The target is a DUF2577 family protein from Eubacteriales, or possibly one domain of it. Its binding site spans a largely hydrophobic helical face near the N-terminus and neighbouring strands and loops that mix greasy and charged side chains.

Target sequence: MEDNPYSSFWQAIRQEIAEQRIPANVTGTVTSAAPLKIKMGNIELDQNDVKVNALLRGDDALRLGDTVLMTPRGDQQLFYVLCKVVGA

The starting binder is an antibody Fv: VH: QVQLVESGPEMRKPGESLKISCKTSGYTFTDSKLAWVRQLPGKGLQWMGIIDPGDSDTRYHPSVQGHVTMSTDSSLTTAYLQWSSLKASDTGIYYCARNGPNFPTNFTIHSWGQGTLVTVSS VL: DIQLTQSPDSLAVSLGERATINCKSSQSLLQSFFNLNGLAWYQHKSGQPPKLLFFWAYIRQSGVSDRFSGSGSGTDFTLTIDNLQAEDVALYYCQHHFSFPLNFGQGTKLEIK

Predicted complex (target, then binder):
Amino acid sequence: MEDNPYSSFWQAIRQEIAEQRIPANVTGTVTSAAPLKIKMGNIELDQNDVKVNALLRGDDALRLGDTVLMTPRGDQQLFYVLCKVVGA
Amino acid sequence: QVQLVESGPEMRKPGESLKISCKTSGYTFTDSKLAWVRQLPGKGLQWMGIIDPGDSDTRYHPSVQGHVTMSTDSSLTTAYLQWSSLKASDTGIYYCARNGPNFPTNFTIHSWGQGTLVTVSS
Amino acid sequence: DIQLTQSPDSLAVSLGERATINCKSSQSLLQSFFNLNGLAWYQHKSGQPPKLLFFWAYIRQSGVSDRFSGSGSGTDFTLTIDNLQAEDVALYYCQHHFSFPLNFGQGTKLEIK
């Protein structure tokens, strides 16, 4: 990573995770399925901000109201949407 | 190279309509949201709202809600700001603005048009 | 809505000295997901469009001199310009990027003393 404003932001995130001040994974809520929108607190992510686990399709596709677990990927400037989470 | 080129200066009387434009180039039009920011005489910068050209999702500052309309035309890679009935208090400079394309830059302004002077007087 | 109040409204600082501009938010700008604050700084010189200096309070935009720095958290933020140069004469604005509407501060005019 070169020194630039984007890499500085993601370096700050990596430091916060390494110091255990924030978790390595975050949750979001699907607020639109098509086009895809996911809300994390006051932050809204759209289709340009995420890549979705290929298995989240068909019967397992993301739907309005789903809670998802995501991991930030600074090297790709986006979040990976890993899975849905539900109550047990 | 990203460019935002706004339409030229406008002179109008109160009650008249106006539509100003912001032609974009150098990036994929639907990848970035566009904001409008104005500077009224003797005032600082005022964020007016933001539009997502991908789905037309539009958020207005409450102070201009119902007074202005933001729109885009993807075939022309152009954003528009329009009034159906101008007020003298609309006199000012209107900037179109391109936000960053994705998080974490997607709600900060990274490119600006040159500004359109709108003068509304009797 | 979140309001931003800058102080001072104007200041004059001698060449080579330090200029300090404050921005106070009516609500915390902390995004707890990242433990970072959603605040940006802009420079607006006469006859030019504004220029982004910082976002997330202290992340420097490309092309911004290292004489500039951003700091602060929660509701209190500071833009600092060290070794002031003549080209730094401008209006300076904070803007939050925490929640809609994305209001600017009222601006601070910086002049050479």
């Amino acid at each position: 990573m070169e020194d630039n404003p984007y890499s500085s932001f993601w370096q700050a995130i990596r430091q916060e995770i390494a110091e255990q001040r924030i978790p390595a994974n975050v949750t979001g809520t699907v607020t639109s399925a098509a086009p895809l929108k996911i809300k994390m607190g006051n932050i809204e992510l759209d289709q340009n901000d995420v890549k979705v686990n290929a298995l989240l399709r068909g019967d397992d596709a993301l739907r309005l109201g789903d809670t998802v677990l995501m991991t930030p990927r600074g090297d790709q400037q986006l979040f990976y949407v890993l899975c849905k989470v539900v109550g047990a | 190279q990203v460019q935002l080129v706004e339409s030229g200066p406008e002179m109008r009387k109160p009650g008249e309509s106006l539509k100003i434009s912001c032609k974009t180039s150098g990036y994929t039009f639907t990848d970035s949201k566009l904001a409008w920011v104005r500077q009224l005489p003797g005032k600082g910068l005022q964020w007016m709202g933001i539009i997502d050209p991908g789905d037309s999702d539009t958020r207005y500052h409450p102070s201009v809600q119902g007074h202005v309309t933001m729109s885009t035309d993807s075939s022309l890679t152009t954003a528009y700001l329009q009034w159906s009935s101008l007020k003298a208090s609309d006199t000012g400079i209107y900037y179109c603005a391109r936000n960053g394309p994705n998080f974490p830059t997607n709600f900060t302004i990274h490119s600006w048009g040159q500004g359109t002077l709108v003068t509304v007087s009797s | 809505d979140i309001q931003l109040t800058q102080s001072p409204d104007s200041l004059a600082v001698s060449l080579g000295e330090r200029a300090t501009i404050n921005c106070k938010s009516s609500q915390s700008l902390l995004q707890s997901f990242f433990n970072l604050n959603g605040l940006a700084w802009y420079q607006h010189k006469s006859g030019q469009p504004p220029k982004l200096l910082f976002f997330w309070a202290y992340i420097r935009q490309s092309g911004v001199s290292d004489r500039f720095s951003g700091s602060g958290s929660g509701t209190d933020f500071t833009l600092t310009i060290d070794n002031l140069q003549a080209e730094d004469v401008a209006l300076y604005y904070c803007q939050h990027h925490f929640s809609f509407p994305l209001n600017f501060g009222q601006g601070t005019k910086l002049e050479i003393k």

Residues are numbered sequentially along each chain, not by an antibody scheme. All structures and binding outcomes here are computed, resting on how favourable a predicted interface looks, and none is measured. Each design is made from the best so far, the incumbent, and compared with it.

The first design, heavy Pro104Glu + light Phe34Ala, is a far poorer predicted binder than the start. Pro104, in CDR-H3, lies against the target's Tyr6 and Phe9, while Phe34, in CDR-L1, covers the target's Ile13, Met40, Ile43 and Phe79. With both replaced, no reliable complex emerges. A charge beside aromatic rings and a gap in a greasy patch could each be responsible.

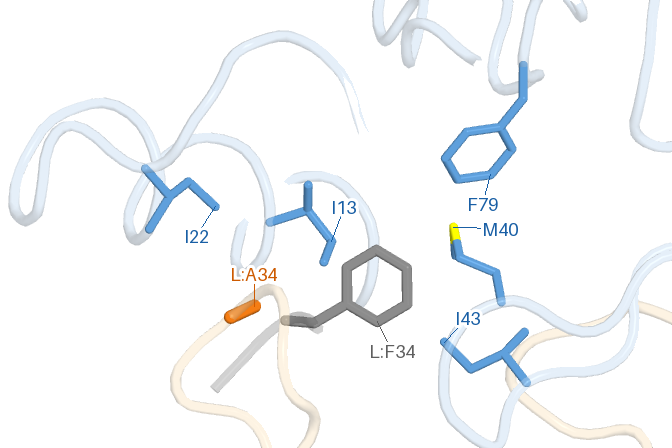
Light Phe34Ala near the target's Ile13, Met40, Ile43 and Phe79, with the old side chain gray, the new one orange and target residues blue. The close-ups each come from a single predicted structure, whose polar contacts are dashed; some don't hold up in repeat predictions, and the text doesn't count them.

Heavy Asp55Gly leaves predicted binding essentially unchanged, and the incumbent stays. The CDR-H2 aspartate touches the target's Pro35 and forms a salt bridge with its Lys37, whereas glycine makes no lasting contact. Heavy Asp57 also loses its bridge to Lys37, which suggests that these ion pairs contribute little.

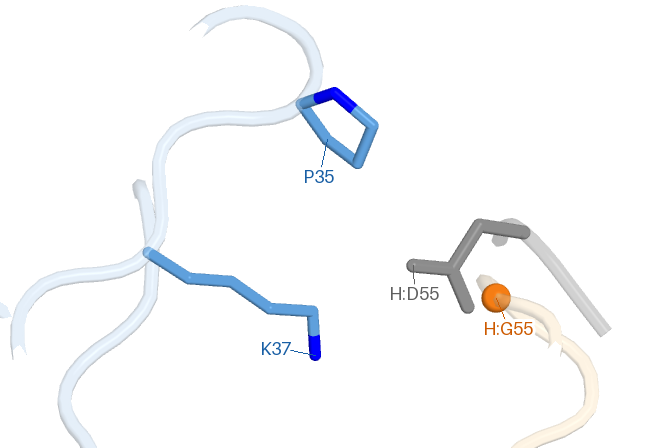
Heavy Asp55Gly beside the target's Pro35 and Lys37.

Light Phe33Thr is expected to enhance affinity and becomes the incumbent. In CDR-L1, phenylalanine rests on the target's Val26 and Met40, and threonine keeps only Val26. The contacts do not explain the gain, though a small, partly polar residue may suit this edge of the patch.

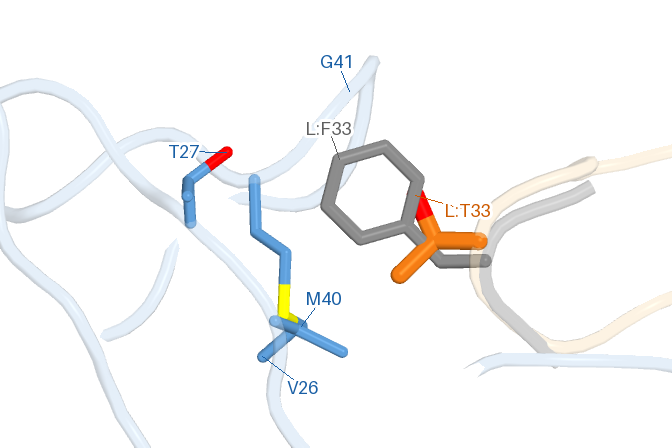
Light Phe33Thr with the target's Val26 and Met40.

With heavy Asn102Arg + light Phe34Leu, predicted binding is improved again, and both changes are carried forward. In CDR-H3, arginine still leans on the target's Tyr6 but lacks asparagine's hydrogen bond to it. Leucine retains the target's Ile13, Met40 and Ile43 while letting go of Phe79. Neither change can be credited alone, but the greasy patch evidently accepts an aliphatic partner.

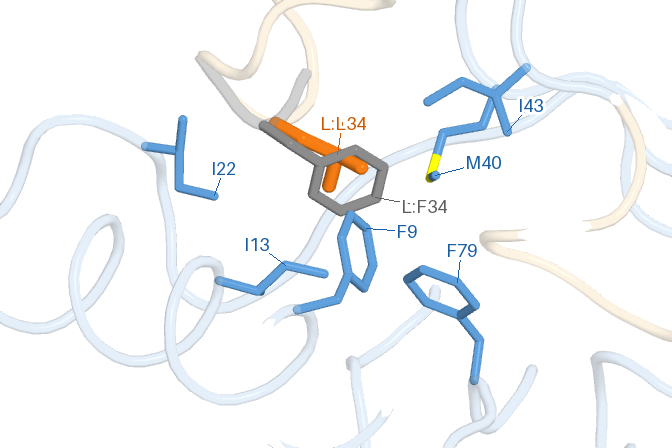
Light Phe34Leu among the target's Ile13, Met40, Ile43 and Phe79.

Light Leu34Asn + light Ser62Glu is predicted to be severely damaging. Leu34 sits in that same patch, and Ser62, in CDR-L2, only grazes the target's Pro5. The variant has no dependable binding mode. Asparagine is close to leucine in size, so its polarity is a plausible culprit, although the glutamate may contribute.

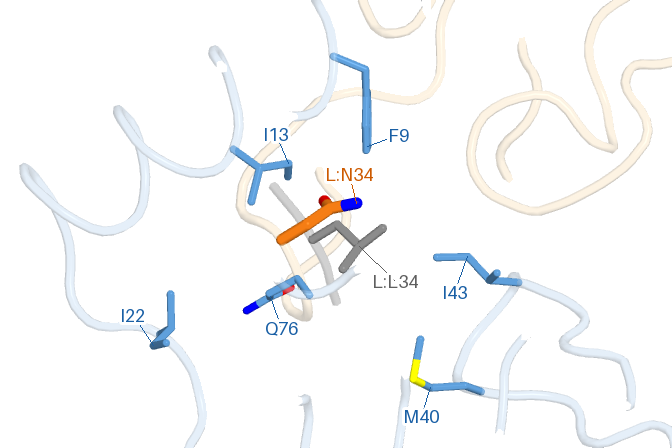
Light Leu34Asn facing the target's Ile13, Met40 and Ile43.

Light Asn35Thr + light Leu36Trp is expected to reduce affinity sharply. In CDR-L1, Asn35 hydrogen-bonds to the target's Glu16, and Leu36 fits against its Phe9 and Ala12. After the changes, the antibody cannot be placed with confidence. Threonine may fall short of the glutamate, or tryptophan may crowd the helix.

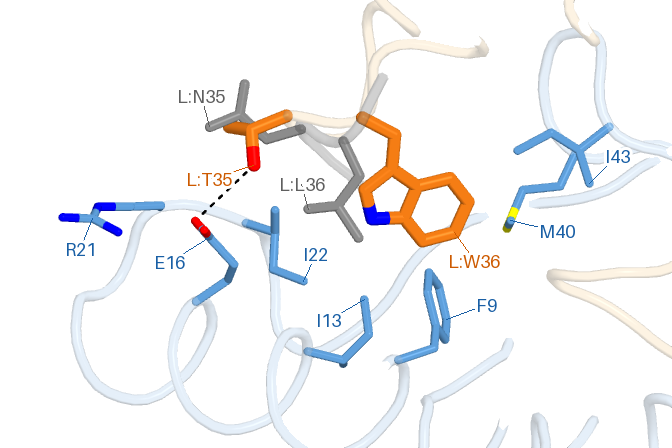
Light Asn35Thr + light Leu36Trp near the target's Phe9, Ile13 and Glu16.

Heavy Phe103Lys + light Phe55Glu gives a much poorer predicted binder. Phe103, in CDR-H3, nestles among the target's Phe9, Trp10, Ile43, Leu45 and Phe79, with a backbone hydrogen bond to its Asp49. The framework residue Phe55 covers the target's Pro5. No credible complex remains, probably because charges are costly to bury against these nonpolar surfaces.

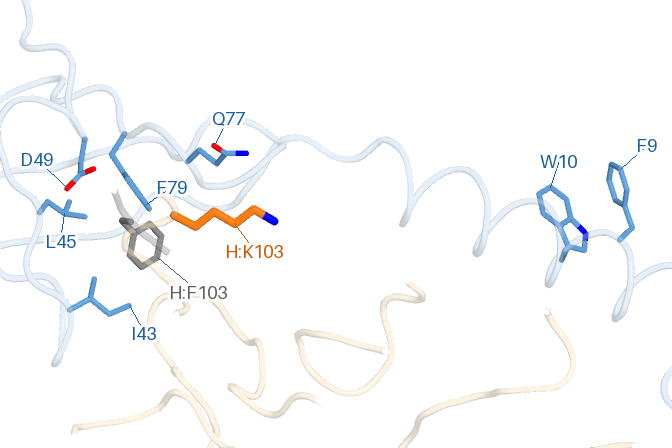
Heavy Phe103Lys among the target's Phe9, Trp10, Ile43, Leu45 and Phe79.

Predicted binding is greatly reduced by light Trp56Asn. This CDR-L2 tryptophan spans the target's Phe9 and Ile43, linking the helix to the strand, and with asparagine the pose becomes uncertain. As the only change, it points to a need for a broad nonpolar surface here.

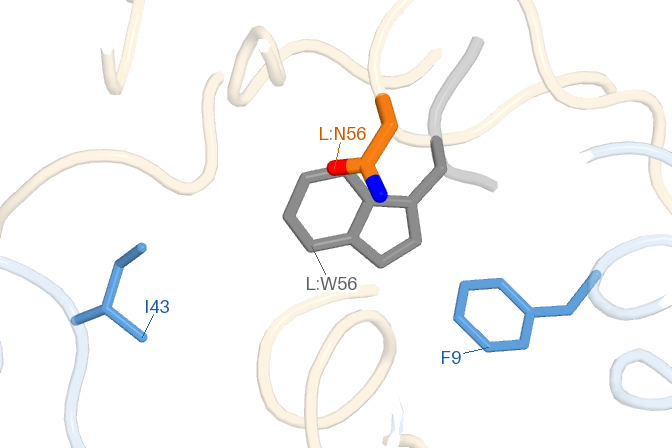
Light Trp56Asn next to the target's Phe9 and Ile43.

Light Ser62Tyr is predicted to be advantageous and takes over as the incumbent. Where serine hardly reaches the target's Pro5, tyrosine lies against both Pro5 and Asn4 and hydrogen-bonds to the latter. The longer side chain appears to extend the interface onto surface that was going unused.

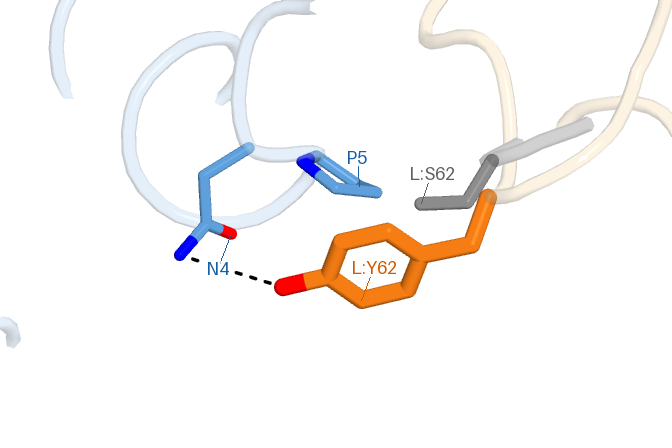
Light Ser62Tyr with the target's Asn4 and Pro5.

Heavy Asn106Phe is a poorer predicted binder and is set aside. The CDR-H3 asparagine hydrogen-bonds to the backbone of the target's Glu44, while phenylalanine rests on its Ile43 instead. Some packing appears elsewhere, but heavy Arg59 and Phe107 lose hold of Glu44, and heavy Asp57 of the target's Lys37. The strand edge seems to prefer a polar partner to extra hydrophobic bulk.

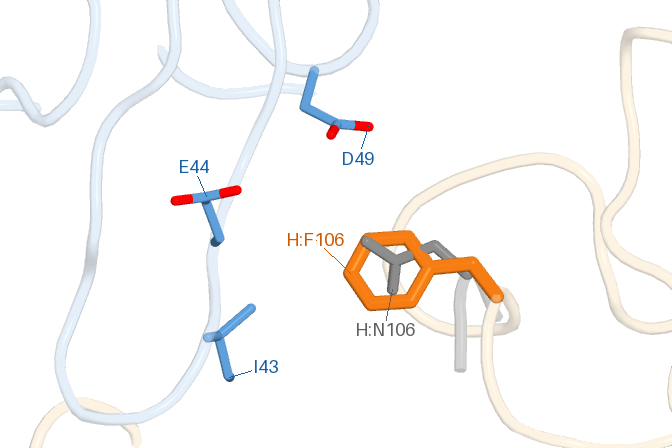
Heavy Asn106Phe alongside the target's Ile43 and Glu44.

Light Phe55Tyr is expected to reduce affinity, so phenylalanine stays. Packing against the target's Pro5 gives way to a hydrogen bond with that residue's backbone. The new bond may not repay the cost of taking a hydroxyl out of water and disturbing the ring's fit.

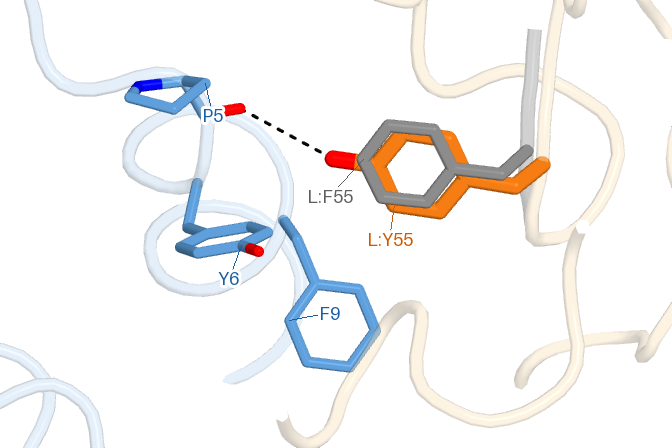
Light Phe55Tyr near the target's Pro5, Tyr6 and Phe9.

For heavy Pro104Gly, predicted binding is drastically reduced. Proline's ring sits against the target's Tyr6 and Phe9, and glycine yields no trustworthy pose. Glycine removes that packing and frees the backbone, possibly unsettling heavy Phe103 next door. Both losses could also apply to the earlier glutamate at this position.

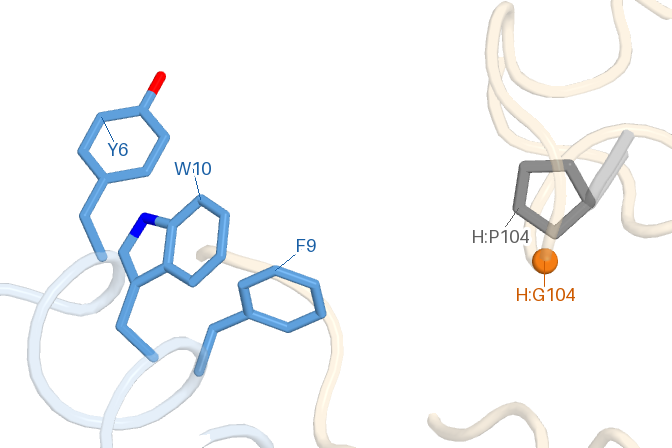
Heavy Pro104Gly by the target's Tyr6, Phe9 and Trp10.

Heavy Arg102Pro + light Asn35Leu is predicted to be highly damaging. In the incumbent, Arg102 touches the target's Tyr6 and now also hydrogen-bonds to its Gln77, but proline keeps only Tyr6. Leucine abandons asparagine's bond to the target's Glu16 and lies against its Arg21 and Ile22. Either lost hydrogen bond could matter, as could proline's constraint on the loop.

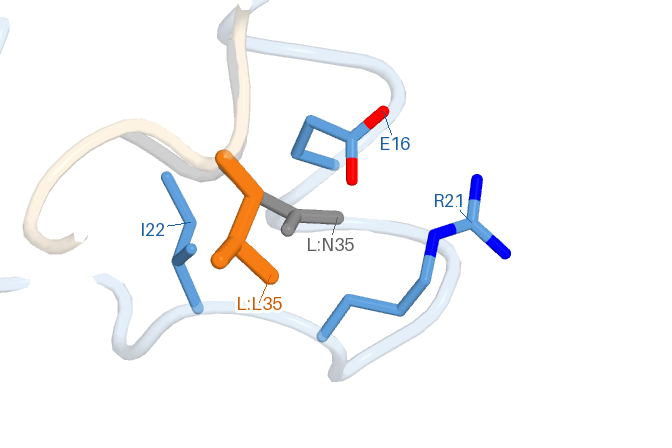
Light Asn35Leu with the target's Glu16, Arg21 and Ile22.

Light Gln31Asn + light Tyr62Ser makes a far poorer predicted binder. In CDR-L1, glutamine lies against the target's Asn42 and Ile43. Asparagine keeps Ile43 and hydrogen-bonds to Asn42 and the Met40 backbone. Meanwhile, serine gives up tyrosine's grip on the target's Asn4 and Pro5, and heavy Arg59 loses its salt bridge to the target's Glu44. Undoing the earlier gain at light 62 probably explains part of the drop, and the new hydrogen bonds do not make up for it.

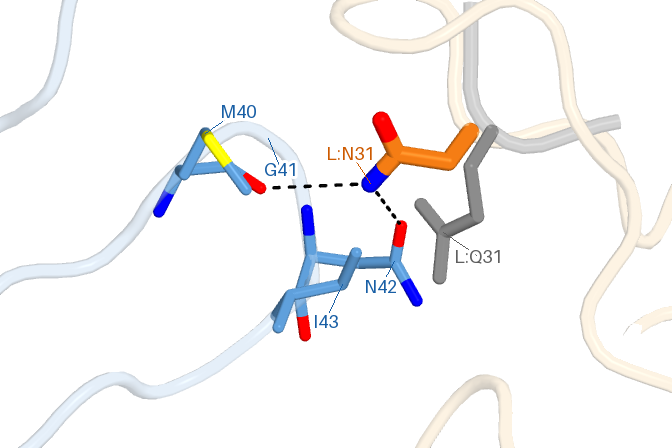
Light Gln31Asn beside the target's Met40, Asn42 and Ile43.

Light Phe98Tyr is predicted to be tolerated, with no clear gain, and is not adopted. Either ring in CDR-L3 rests on the target's Asn42, and tyrosine adds a hydrogen bond to it. Light Tyr62, however, loses its bond to the target's Asn4, so the two effects may cancel.

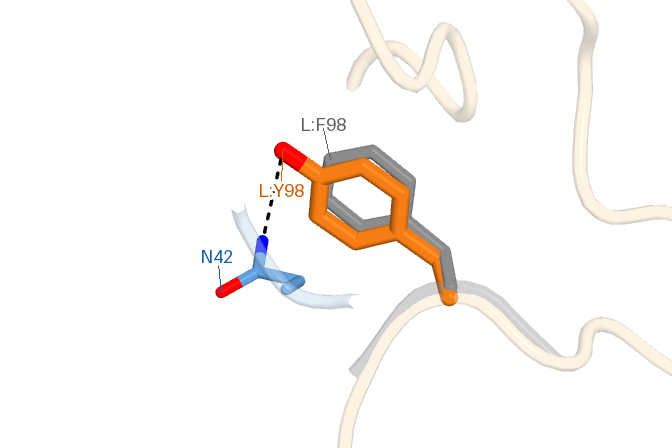
Light Phe98Tyr against the target's Asn42.

Heavy Asp55His + light Leu34Asn is expected to reduce affinity steeply. The aspartate pairs with the target's Lys37 and the leucine covers its Ile13, Met40 and Ile43, but the variant finds no convincing pose. Since glycine is tolerated at heavy 55 and Leu34Asn also features in an earlier collapse, suspicion falls on the asparagine, though it is never tested alone.

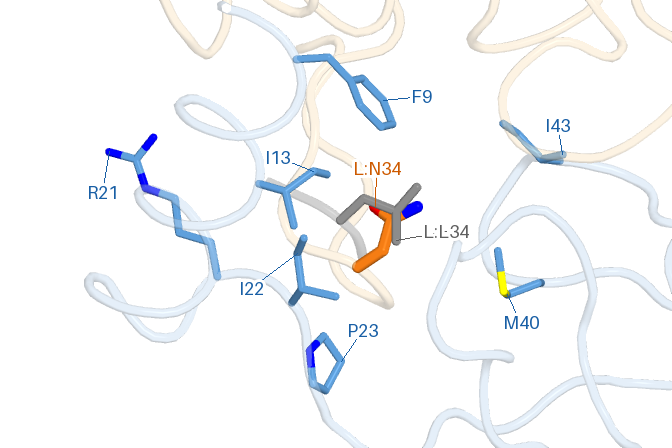
Light Leu34Asn amid the target's Ile13, Ile22, Met40 and Ile43.

Heavy Phe103Asn is a much poorer predicted binder. Removing the ring from the pocket around the target's Trp10, Leu45 and Phe79 leaves no well-defined complex. Asparagine could in principle keep the backbone bond to the target's Asp49, so hydrophobic filling is probably what counts, in line with the lysine variant.

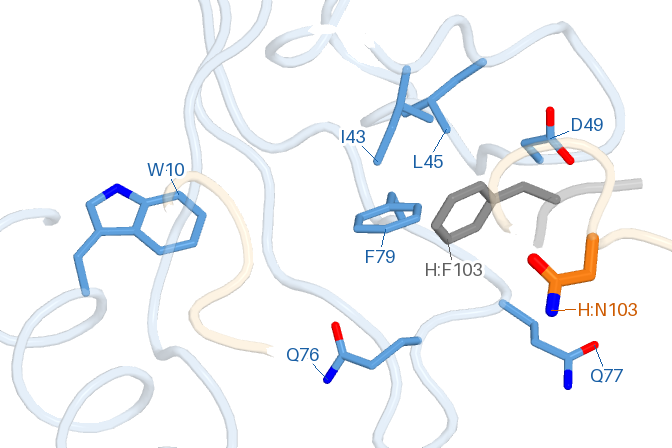
Heavy Phe103Asn with the target's Trp10, Leu45, Asp49 and Phe79.

Light Leu36Phe + light Arg60Leu is predicted to be strongly damaging. Phenylalanine keeps leucine's contacts with the target's Phe9 and Ala12 and adds Ile13, while position 60 in CDR-L2 merely brushes its Pro5 either way. Light Asn35 loses its packing on the target's Glu16, and light Tyr62 its bond to Asn4. As with tryptophan, extra bulk at light 36 may push the antibody off register, but the change at 60 cannot be excluded.

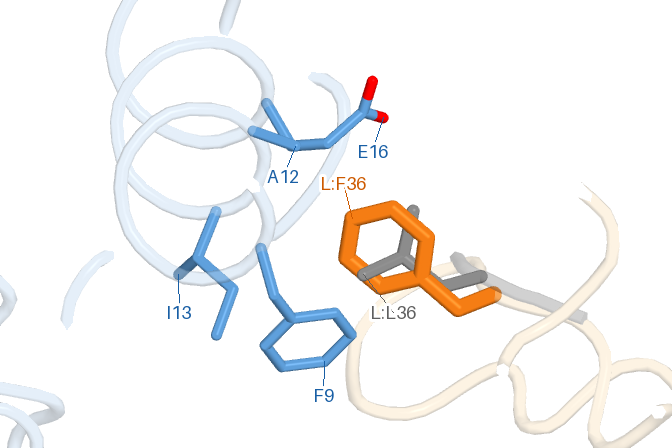
Light Leu36Phe against the target's Phe9, Ala12 and Ile13.

The best design overall carries heavy Asn102Arg + light Phe33Thr + light Phe34Leu + light Ser62Tyr. It is a far better predicted binder than the start, with a confidently modelled interface.

Final sequence: VH: QVQLVESGPEMRKPGESLKISCKTSGYTFTDSKLAWVRQLPGKGLQWMGIIDPGDSDTRYHPSVQGHVTMSTDSSLTTAYLQWSSLKASDTGIYYCARNGPRFPTNFTIHSWGQGTLVTVSS VL: DIQLTQSPDSLAVSLGERATINCKSSQSLLQSTLNLNGLAWYQHKSGQPPKLLFFWAYIRQYGVSDRFSGSGSGTDFTLTIDNLQAEDVALYYCQHHFSFPLNFGQGTKLEIK

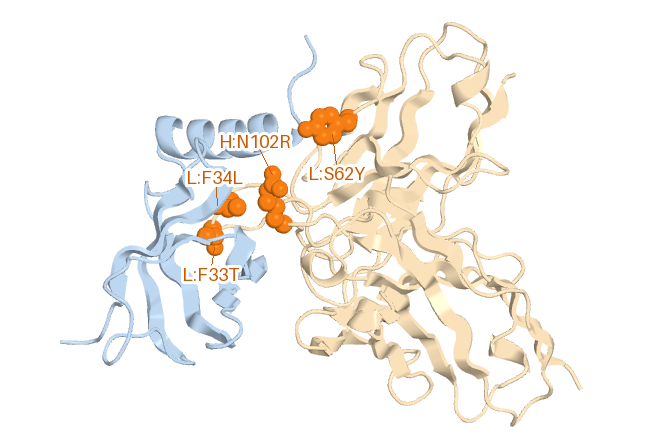
The final complex, with the target pale blue, the antibody pale orange and side chains that differ from the start as orange spheres.

For this target, the predictions favour a hydrophobic core built around its Phe9 and Ile43. Heavy Phe103 fills the pocket, heavy Pro104 meets the target's Tyr6 and Phe9, and light Trp56 bridges helix and strand. A small or polar replacement at any of these is enough to lose the modelled complex. Less directly, the results support a sizeable nonpolar residue at light 34 and nothing bulkier than leucine at light 36.

Around that core, the predictions favour threonine over phenylalanine at light 33, plain phenylalanine at light 55, and tyrosine at light 62 to reach the target's Asn4 and Pro5. Heavy Asn106 suits the backbone of the target's Glu44, and light Asn35 and heavy Arg102 look worth keeping, though neither is tested alone. Heavy 55 and light 98 appear more forgiving. The main things to avoid are polar or charged groups in the core, and giving up a good fit merely to add a contact or hydrogen bond.